# Reshaping a minibinder against an actinomycete PqqD family protein

The starting design, an 85-residue minibinder, sat with its first β-strand paired along a strand of its target, a PqqD family protein from Actinomycetes. One end of the binder strand reached the target's helices, while the binder's first helix leaned on the paired region. All structures and binding effects described here were computed, and none was measured.

Target sequence: MPGGSTPVRLHPDVSTTDTDDGTVLLNERTGRYWQLNNTGAHVLRELLDGHQPAAIATGLANRYGIDSQQAERDVSAVIERLRGSELVIS

Starting binder sequence: SFIERLIEELKKQGLDDKALEALEQMAEYEKSDGWSIIFVKVDGDTIIISQNARVGDKSYDMYVELRKDENGKYVLVKEEREELN

Predicted starting complex, target first:
Amino acid sequence: MPGGSTPVRLHPDVSTTDTDDGTVLLNERTGRYWQLNNTGAHVLRELLDGHQPAAIATGLANRYGIDSQQAERDVSAVIERLRGSELVIS
Amino acid sequence: SFIERLIEELKKQGLDDKALEALEQMAEYEKSDGWSIIFVKVDGDTIIISQNARVGDKSYDMYVELRKDENGKYVLVKEEREELN
């Protein structure tokens, strides 16, 4: 099968609004909401576009001139927070 | 910065000195040469701010939990900071 895991999608109850500072995510059923700064919003957008976490991390590492293992930890932390808050599903 | 704007918004409702000090530390990490990934959860009277910050070759995890007190002022409930390498 072509390489790739289950795509990450927004939870059905969650909507997003882009701002100058990042992204606001609202769970319309519960009224709870989250804000991501621009870097976090970039990671979210890449995930929703179907990019794999490792590829996202490599892009960040190259853009900022940093260690790719650290970038992977940072991306993984964002994904875990999004999943744990029921903002995304896969 | 993102955190500095958050501080200004929270001050409109009241922000305890210890809460301000904790958020100012996050703002200092945000102004470094690296990057900062910031996640803010707002759930009723509770606001949780999580930050993973890259400063040079080091990462820092910051966690700040604020809660509105009986006077409507945000006070610091929990603060954690960890250096990762």
């Amino acid at each position: 099968m072509p390489g790739g895991s289950t795509p990450v999608r927004l939870h059905p109850d969650v909507s997003t609004t882009d701002t100058d500072d990042g992204t606001v995510l609202l769970n319309e059923r519960t009224g709870r909401y989250w804000q991501l700064n621009n870097t976090g919003a970039h990671v979210l957008r890449e995930l929703l576009d179907g990019h794999q976490p490792a590829a996202i991390a490599t892009g960040l590492a190259n853009r900022y001139g940093i260690d790719s293992q650290q970038a992977e930890r940072d991306v993984s932390a964002v994904i875990e927070r999004l999943r744990g808050s029921e903002l995304v599903i896969s | 910065s993102f955190i500095e704007r958050l501080i200004e918004e929270l001050k409109k409702q009241g922000l305890d000195d210890k809460a301000l000090e904790a958020l100012e530390q996050m703002a200092e990490y945000e102004k470094s040469d690296g990057w900062s990934i910031i996640f803010v959860k707002v759930d009723g009277d509770t606001i949780i701010i999580s930050q993973n910050a890259r400063v040079g070759d080091k990462s820092y995890d910051m966690y700040v939990e604020l809660r509105k007190d009986e006077n409507g002022k945000y006070v610091l409930v929990k603060e954690e900071r960890e250096e990762l390498n």

Backbone hydrogen bonds joined the binder's Ile38, Val40 and Val42 to the target's Asn37, Gln35 and Tyr33, respectively. The binder's Trp35 and Ile37 lay against the target's helices, and its Arg5 formed a salt bridge with the target's Asp21. Each candidate carried one or two swaps in the binder and was compared with the current lead, initially this design.

## Phenylalanine 2 to isoleucine, isoleucine 37 to aspartate

Before these swaps, Phe2 rested on the target's Asp21, Gln35, Leu36 and Asn37, and Ile37 on its Thr39, Asp74 and Val78. The candidate was predicted to bind far worse. The binder docked differently, with Ile2 against the target's Tyr33 and Gln35 and Asp37 salt-bridged to its Arg81. A carboxylate probably suited the partly nonpolar site poorly, though either swap could have been responsible.

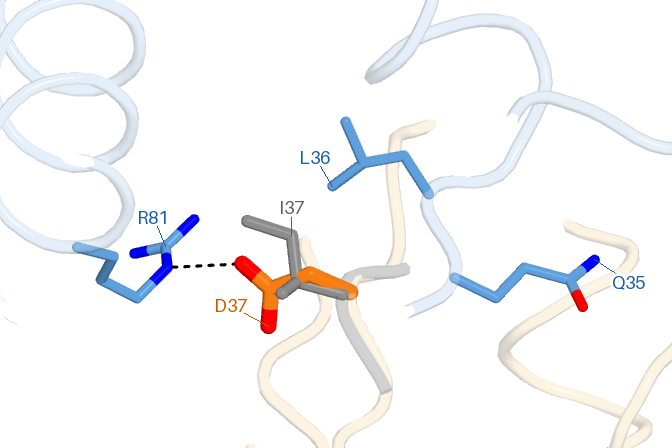
Isoleucine 37 to aspartate near the target's Gln35, Leu36 and Arg81, with the old binder overlaid on the new placement (old side chain gray, new one orange, target residues blue). These views use one predicted model apiece and draw its polar contacts as dashes; some don't hold up in repeat predictions, and the text doesn't count them.

## Serine 50 to glycine

Ser50, in the second strand, lay against the target's Arg81. Removing its side chain left computed binding about the same, and the lead stood. Gly50 only grazed the arginine, suggesting that this contact mattered little.

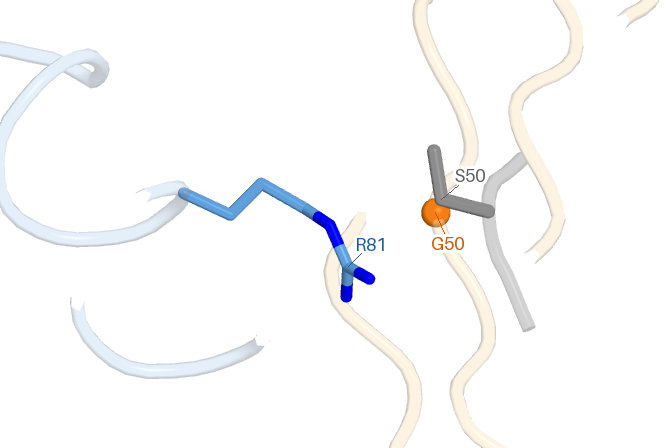
Serine 50 to glycine beside the target's Arg81.

## Phenylalanine 39 to valine

Phe39, midway along the pairing strand, touched the target's Trp34, Leu36, Arg81 and Leu87. With valine there, the design was predicted to bind better and became the current lead. Of those partners Val39 kept only Leu36, but the binder's Val40 now met the target's Gln35, and its Arg54 formed a salt bridge with the target's Asp74. A smaller, β-branched residue, well suited to strands, may have let the two proteins settle together more comfortably.

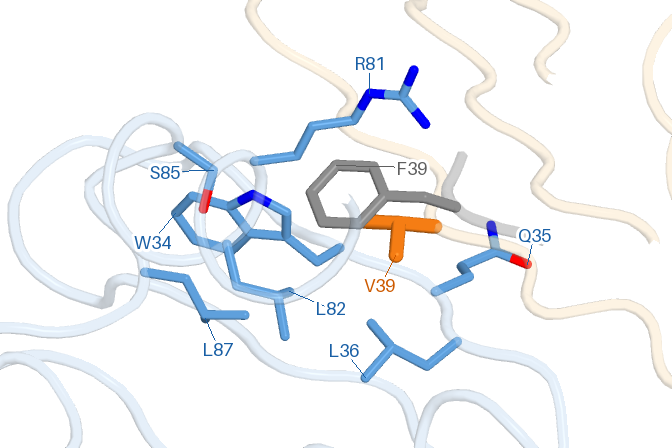
Phenylalanine 39 to valine among target residues including Trp34, Leu36, Arg81 and Leu87.

## Aspartate 43 to isoleucine

In the current lead, Asp43 formed a salt bridge with the target's Arg32. The swap to isoleucine was predicted to weaken binding greatly and was dropped. Ile43 found no lasting partner, so the charge pair had probably helped secure this end of the strand.

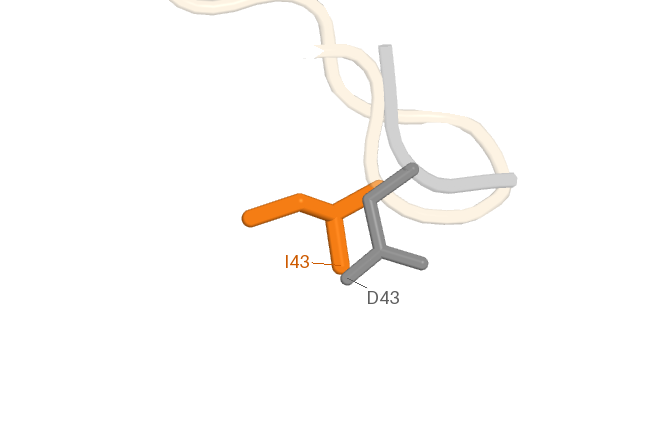
Aspartate 43 to isoleucine, with the old binder overlaid on the new placement and no target residue near enough to draw.

## Asparagine 85 to leucine

The C-terminal Asn85 only brushed the target's Gln70 and Arg73. Leucine made no appreciable difference to computed binding and was not kept. It stayed just as peripheral, apparently with nothing to bury itself against.

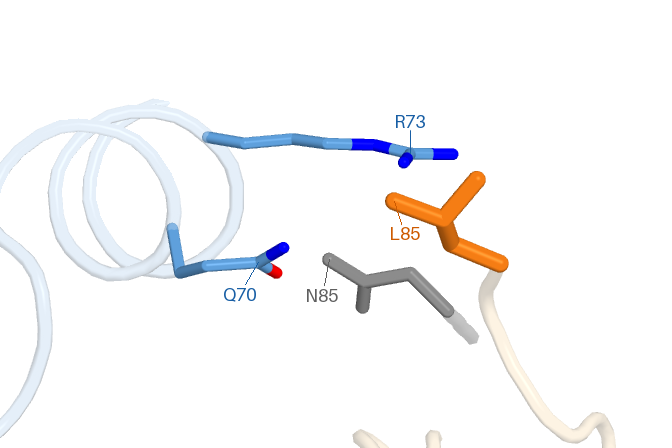
Asparagine 85 to leucine near the target's Gln70 and Arg73.

## Valine 40 to tyrosine

Val40 met the target's Gln35 through both backbone hydrogen bonding and packing. Computed binding fell sharply with tyrosine, and the lead was unchanged. The binder sat differently, with Tyr40 pairing with the target's Tyr33 instead. The large ring may not have fitted the original strand register.

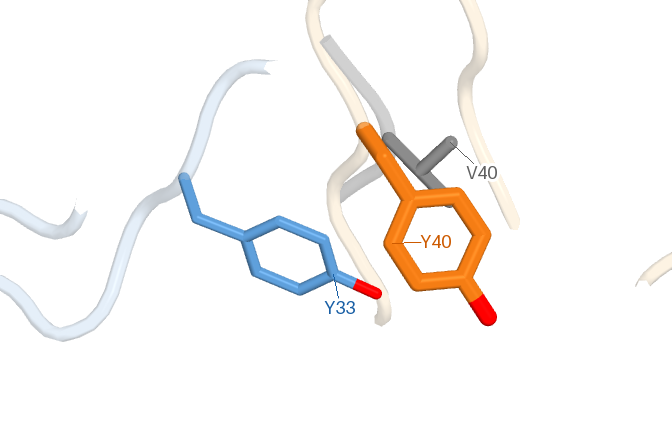
Valine 40 to tyrosine by the target's Tyr33, with the old binder overlaid on the new placement.

## Lysine 41 to glutamate

This swap reversed the charge of Lys41, which lay on the target's Trp34. By the model, the candidate was about as likely to bind as the lead, which stayed. Glu41 kept the tryptophan contact and added a salt bridge to the target's Arg32. Exposed ion pairs compete with water, which might explain the lack of benefit.

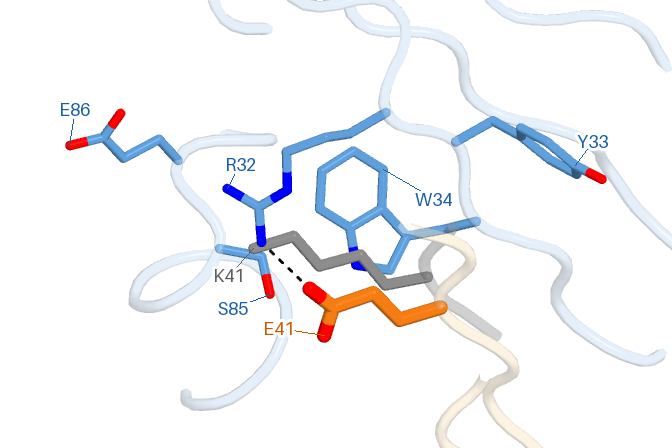
Lysine 41 to glutamate near the target's Arg32, Tyr33 and Trp34.

## Tryptophan 35 to phenylalanine, isoleucine 37 to tyrosine

Both swaps faced the target's helices, where Trp35 touched Leu60, Tyr64, Ile66, Ala71 and Asp74, and Ile37 touched Thr39 and Val78. Together they were predicted to impair binding severely and were set aside. Phe35 retained only the target's Tyr64 and Ile66, while Tyr37 spread onto its Val43 and Asp74. Lost coverage at one position or crowding at the other could account for the result.

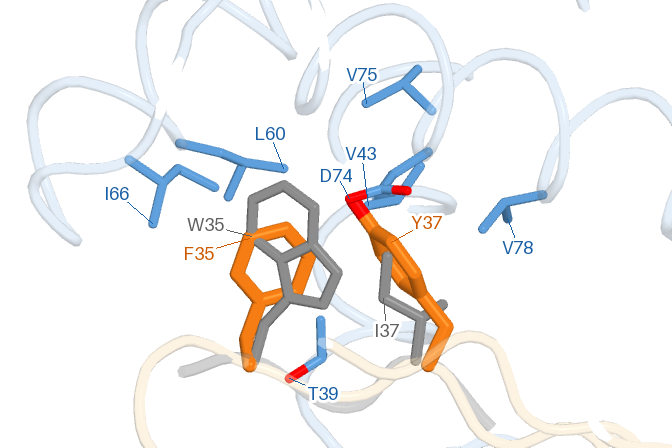
Tryptophan 35 to phenylalanine and isoleucine 37 to tyrosine among target residues including Thr39, Leu60, Ile66 and Val78.

## Phenylalanine 2 to aspartate, isoleucine 37 to glutamine

Polar residues replaced Phe2, which covered the target's Gln35, Leu36 and Asn37, and Ile37, which met its Thr39 and Val78. This candidate was far less likely to bind, by the model, and was discarded. It could not be placed reliably on the target, so no new contacts could be read. Losing two hydrophobic supports at once was a plausible cause.

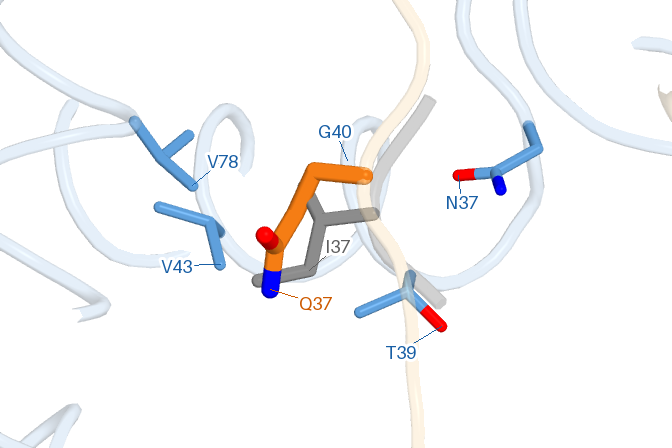
Isoleucine 37 to glutamine near the target's Thr39, Gly40 and Val78.

## Isoleucine 37 to tryptophan, aspartate 43 to glutamate

These swaps enlarged Ile37, beside the target's Thr39 and Val78, and Asp43, paired with its Arg32. Computed binding went down steeply, so neither was kept. Glu43 preserved the salt bridge. Trp37 additionally reached the target's Gly40 and Arg81, but the binder's Trp35 lost the target's Ile66 and Ala71. The new indole may have displaced its neighbor, though the longer acid could also have contributed.

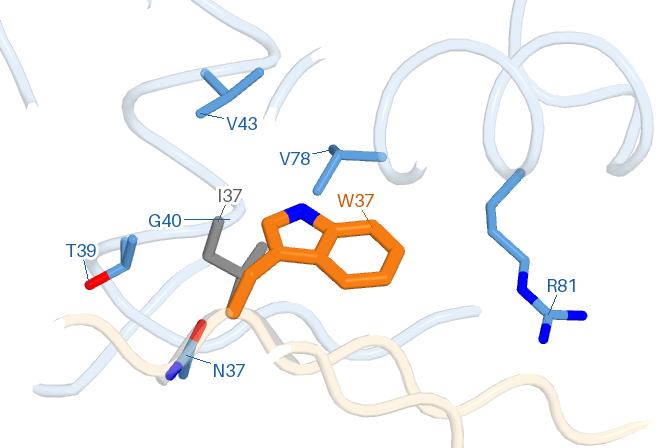
Isoleucine 37 to tryptophan near the target's Thr39, Gly40, Val78 and Arg81.

## Aspartate 43 to asparagine, glutamine 51 to leucine

Here the swaps involved Asp43, the partner of the target's Arg32, and Gln51, which only skimmed its Arg81. The design was predicted to bind much worse and was passed over. Asn43 still touched Arg32 but without a salt bridge, and Leu51 made no persistent contact. As with isoleucine at 43, the missing charge was a likely factor, although the second swap clouded the comparison.

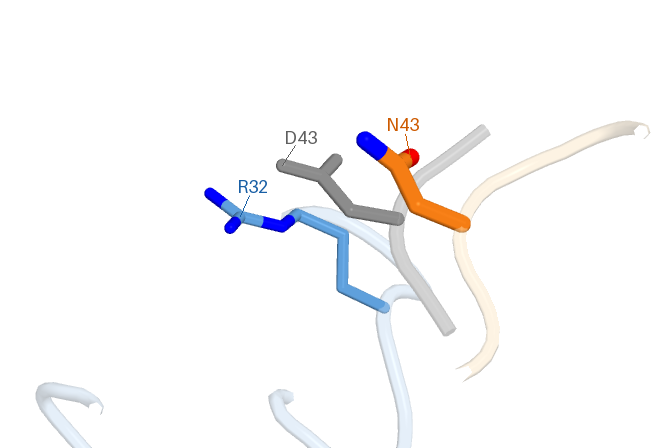
Aspartate 43 to asparagine beside the target's Arg32.

## Isoleucine 38 to arginine, serine 59 to tyrosine

Ile38 had paired with and leaned on the target's Asn37, while Ser59 hydrogen-bonded to its Asp74. The two swaps were predicted to weaken binding greatly, leaving the lead in place. The binder shifted, and Arg38 paired with the target's Gln35. Tyr59 hydrogen-bonded to the target's Gln70 and Asp74, but these contacts apparently could not compensate for the altered register.

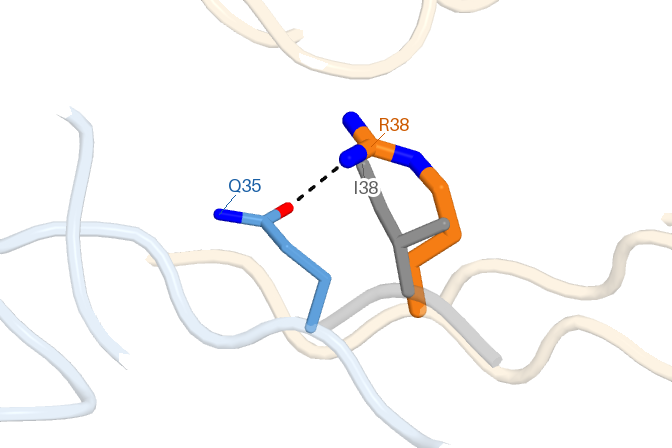
Isoleucine 38 to arginine by the target's Gln35, with the old binder overlaid on the new placement.

## Valine 40 to asparagine, valine 42 to lysine

These two valines paired with the target's Gln35 and Tyr33, respectively. Making both polar sent computed binding far down, and the candidate went no further. Asn40 made only glancing contact, Lys42 had no stable partner, and both lost their backbone hydrogen bonds to the target. Valine's strand preference and nonpolar surface had probably supported the pairing.

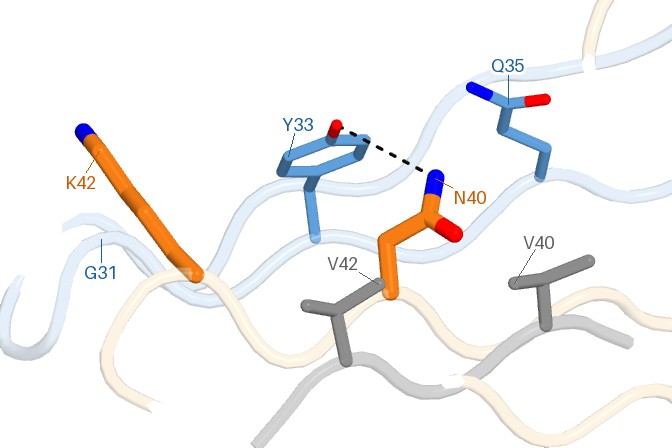
Valine 40 to asparagine and valine 42 to lysine near the target's Tyr33 and Gln35, with the old binder overlaid on the new placement.

## Glycine 56 to asparagine, leucine 84 to tyrosine

Gly56 sat in a loop without regular target contact, and Leu84 scarcely reached the target's Asp74. Computed binding held about level after the swaps, which were not adopted. Asn56 remained unengaged and Tyr84 merely brushed the target's Gln70 and Arg73, so both were probably too peripheral to matter.

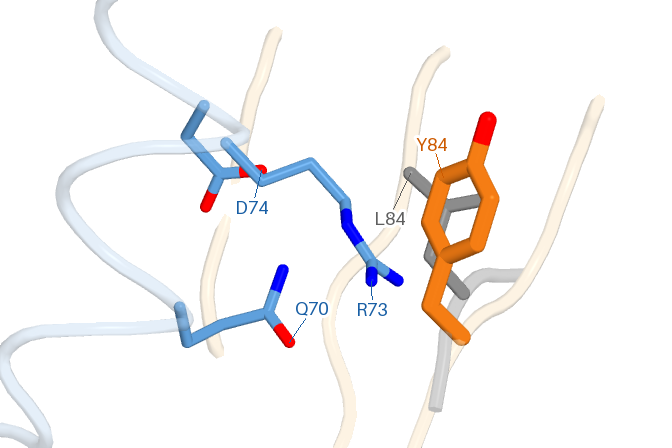
Leucine 84 to tyrosine near the target's Gln70, Arg73 and Asp74.

## Phenylalanine 2 to tyrosine

This swap added a hydroxyl to Phe2, which rested on the target's Gln35, Leu36 and Asn37. The candidate was predicted to bind about as well, so the lead retained phenylalanine. Tyr2 lay on the target's Asp21, Leu36 and Asn37 and hydrogen-bonded to its Gln35. Either aromatic ring seemed able to cover this patch.

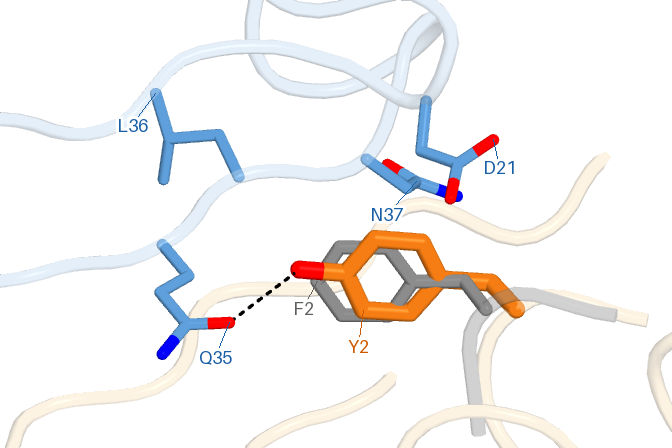
Phenylalanine 2 to tyrosine near the target's Asp21, Gln35, Leu36 and Asn37.

## Isoleucine 38 to serine

Ile38, paired with the target's Asn37, was this time changed alone. Serine was predicted to impair binding severely and was not retained. Ser38 kept the same contacts, while the binder's Val40 lost its packing against the target's Gln35, too little to explain so large a drop. Isoleucine may have stabilized the strand or the binder's own core.

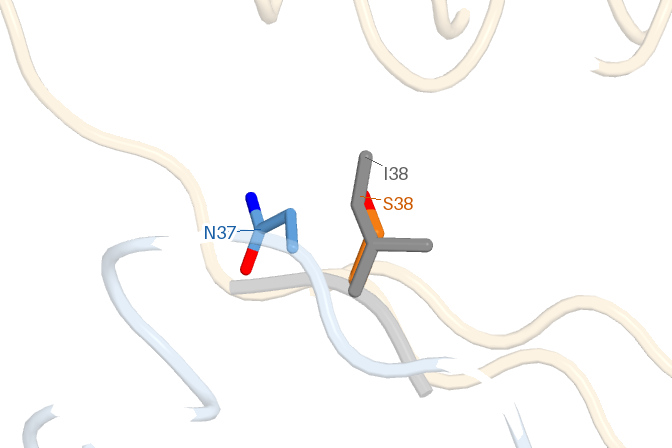
Isoleucine 38 to serine beside the target's Asn37.

## Tryptophan 35 to methionine, lysine 41 to valine

Before these swaps, Trp35 lay among the target's Leu60, Tyr64, Ile66, Ala71 and Asp74, and Lys41 on its Trp34. Computed binding went up, and this candidate became the current lead. Met35 traded the target's Ala71 for Thr39 and kept the rest, Val41 stayed on Trp34, and the binder's Arg5 gained a hydrogen bond to the target's Gln35. Flexible methionine may have fitted the helices better, and valine may have steadied the strand, but neither was tested alone.

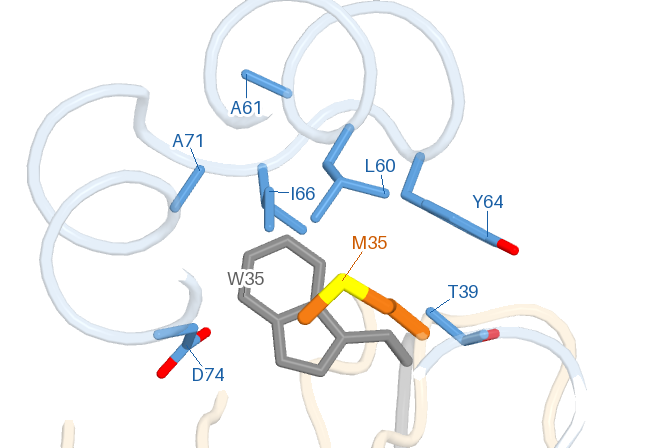
Tryptophan 35 to methionine among target residues including Thr39, Leu60, Tyr64, Ile66 and Asp74.

## Isoleucine 38 to alanine, valine 39 to threonine

In the new lead, Ile38 paired with the target's Asn37, and Val39 touched its Leu36 and Arg81. With both swapped, the design was far less likely to bind, by the model, and the lead held. Ala38 kept its backbone bonds and Thr39 met the target's Trp34 and Leu36, while the binder's Arg5 and Val40 lost side-chain contacts with the target's Gln35. Trimming position 38 echoed the serine result, though threonine's polarity may also have hurt.

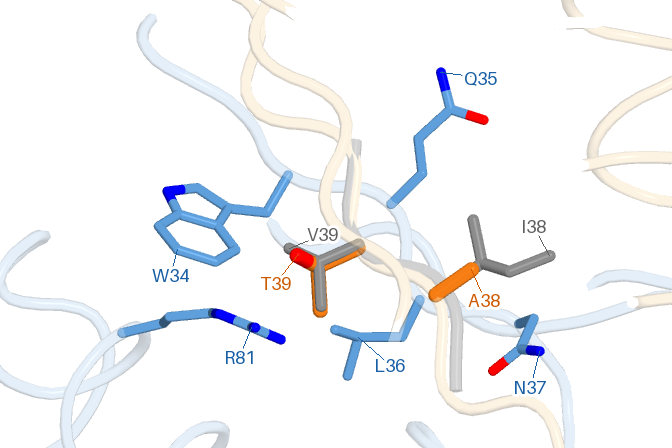
Isoleucine 38 to alanine and valine 39 to threonine along the target's strand from Trp34 to Asn37, with its Arg81 nearby.

## What this target wants from a binder

The best design carried three swaps: phenylalanine 39 to valine, tryptophan 35 to methionine and lysine 41 to valine. It was predicted to bind far better than the start, and its interface was modelled with confidence.

Final binder sequence: SFIERLIEELKKQGLDDKALEALEQMAEYEKSDGMSIIVVVVDGDTIIISQNARVGDKSYDMYVELRKDENGKYVLVKEEREELN

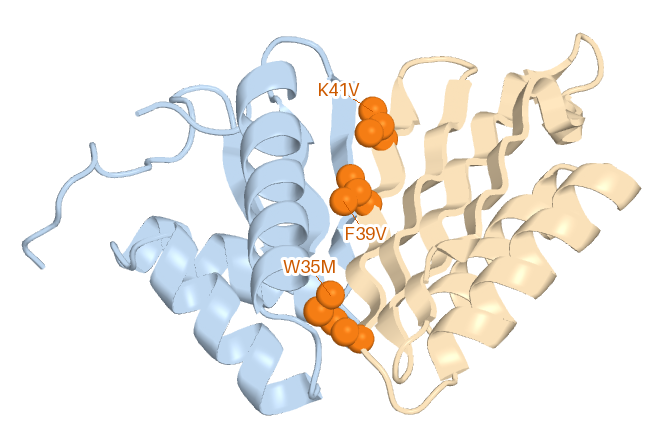
The final complex, with the target pale blue, the binder pale orange and the side chains that differ from the start as orange spheres.

The predictions favored a binder strand rich in β-branched, nonpolar residues, with Ile38, Val40 and Val42 pairing in register with the target's Asn37, Gln35 and Tyr33. Valine was preferred to phenylalanine at binder position 39, against the target's Leu36. Methionine at 35, facing the target's Leu60, Tyr64 and Ile66, was favored in combination with valine at 41, on its Trp34.

Around that strand, the predictions supported aspartate at binder position 43 for the target's Arg32, an aromatic ring at 2, and isoleucine at 37 against the target's Thr39 and Val78. Every polar or bulkier replacement at 37 came with much worse computed binding, though always alongside a second swap.

The changes to avoid, by the model, were shrinking Ile38, putting a large ring at 40, making 40 and 42 polar together and removing the charge at 43. Peripheral swaps at 50, 56, 84 and 85 offered no predicted gain, and added contacts alone were a poor guide to improvement.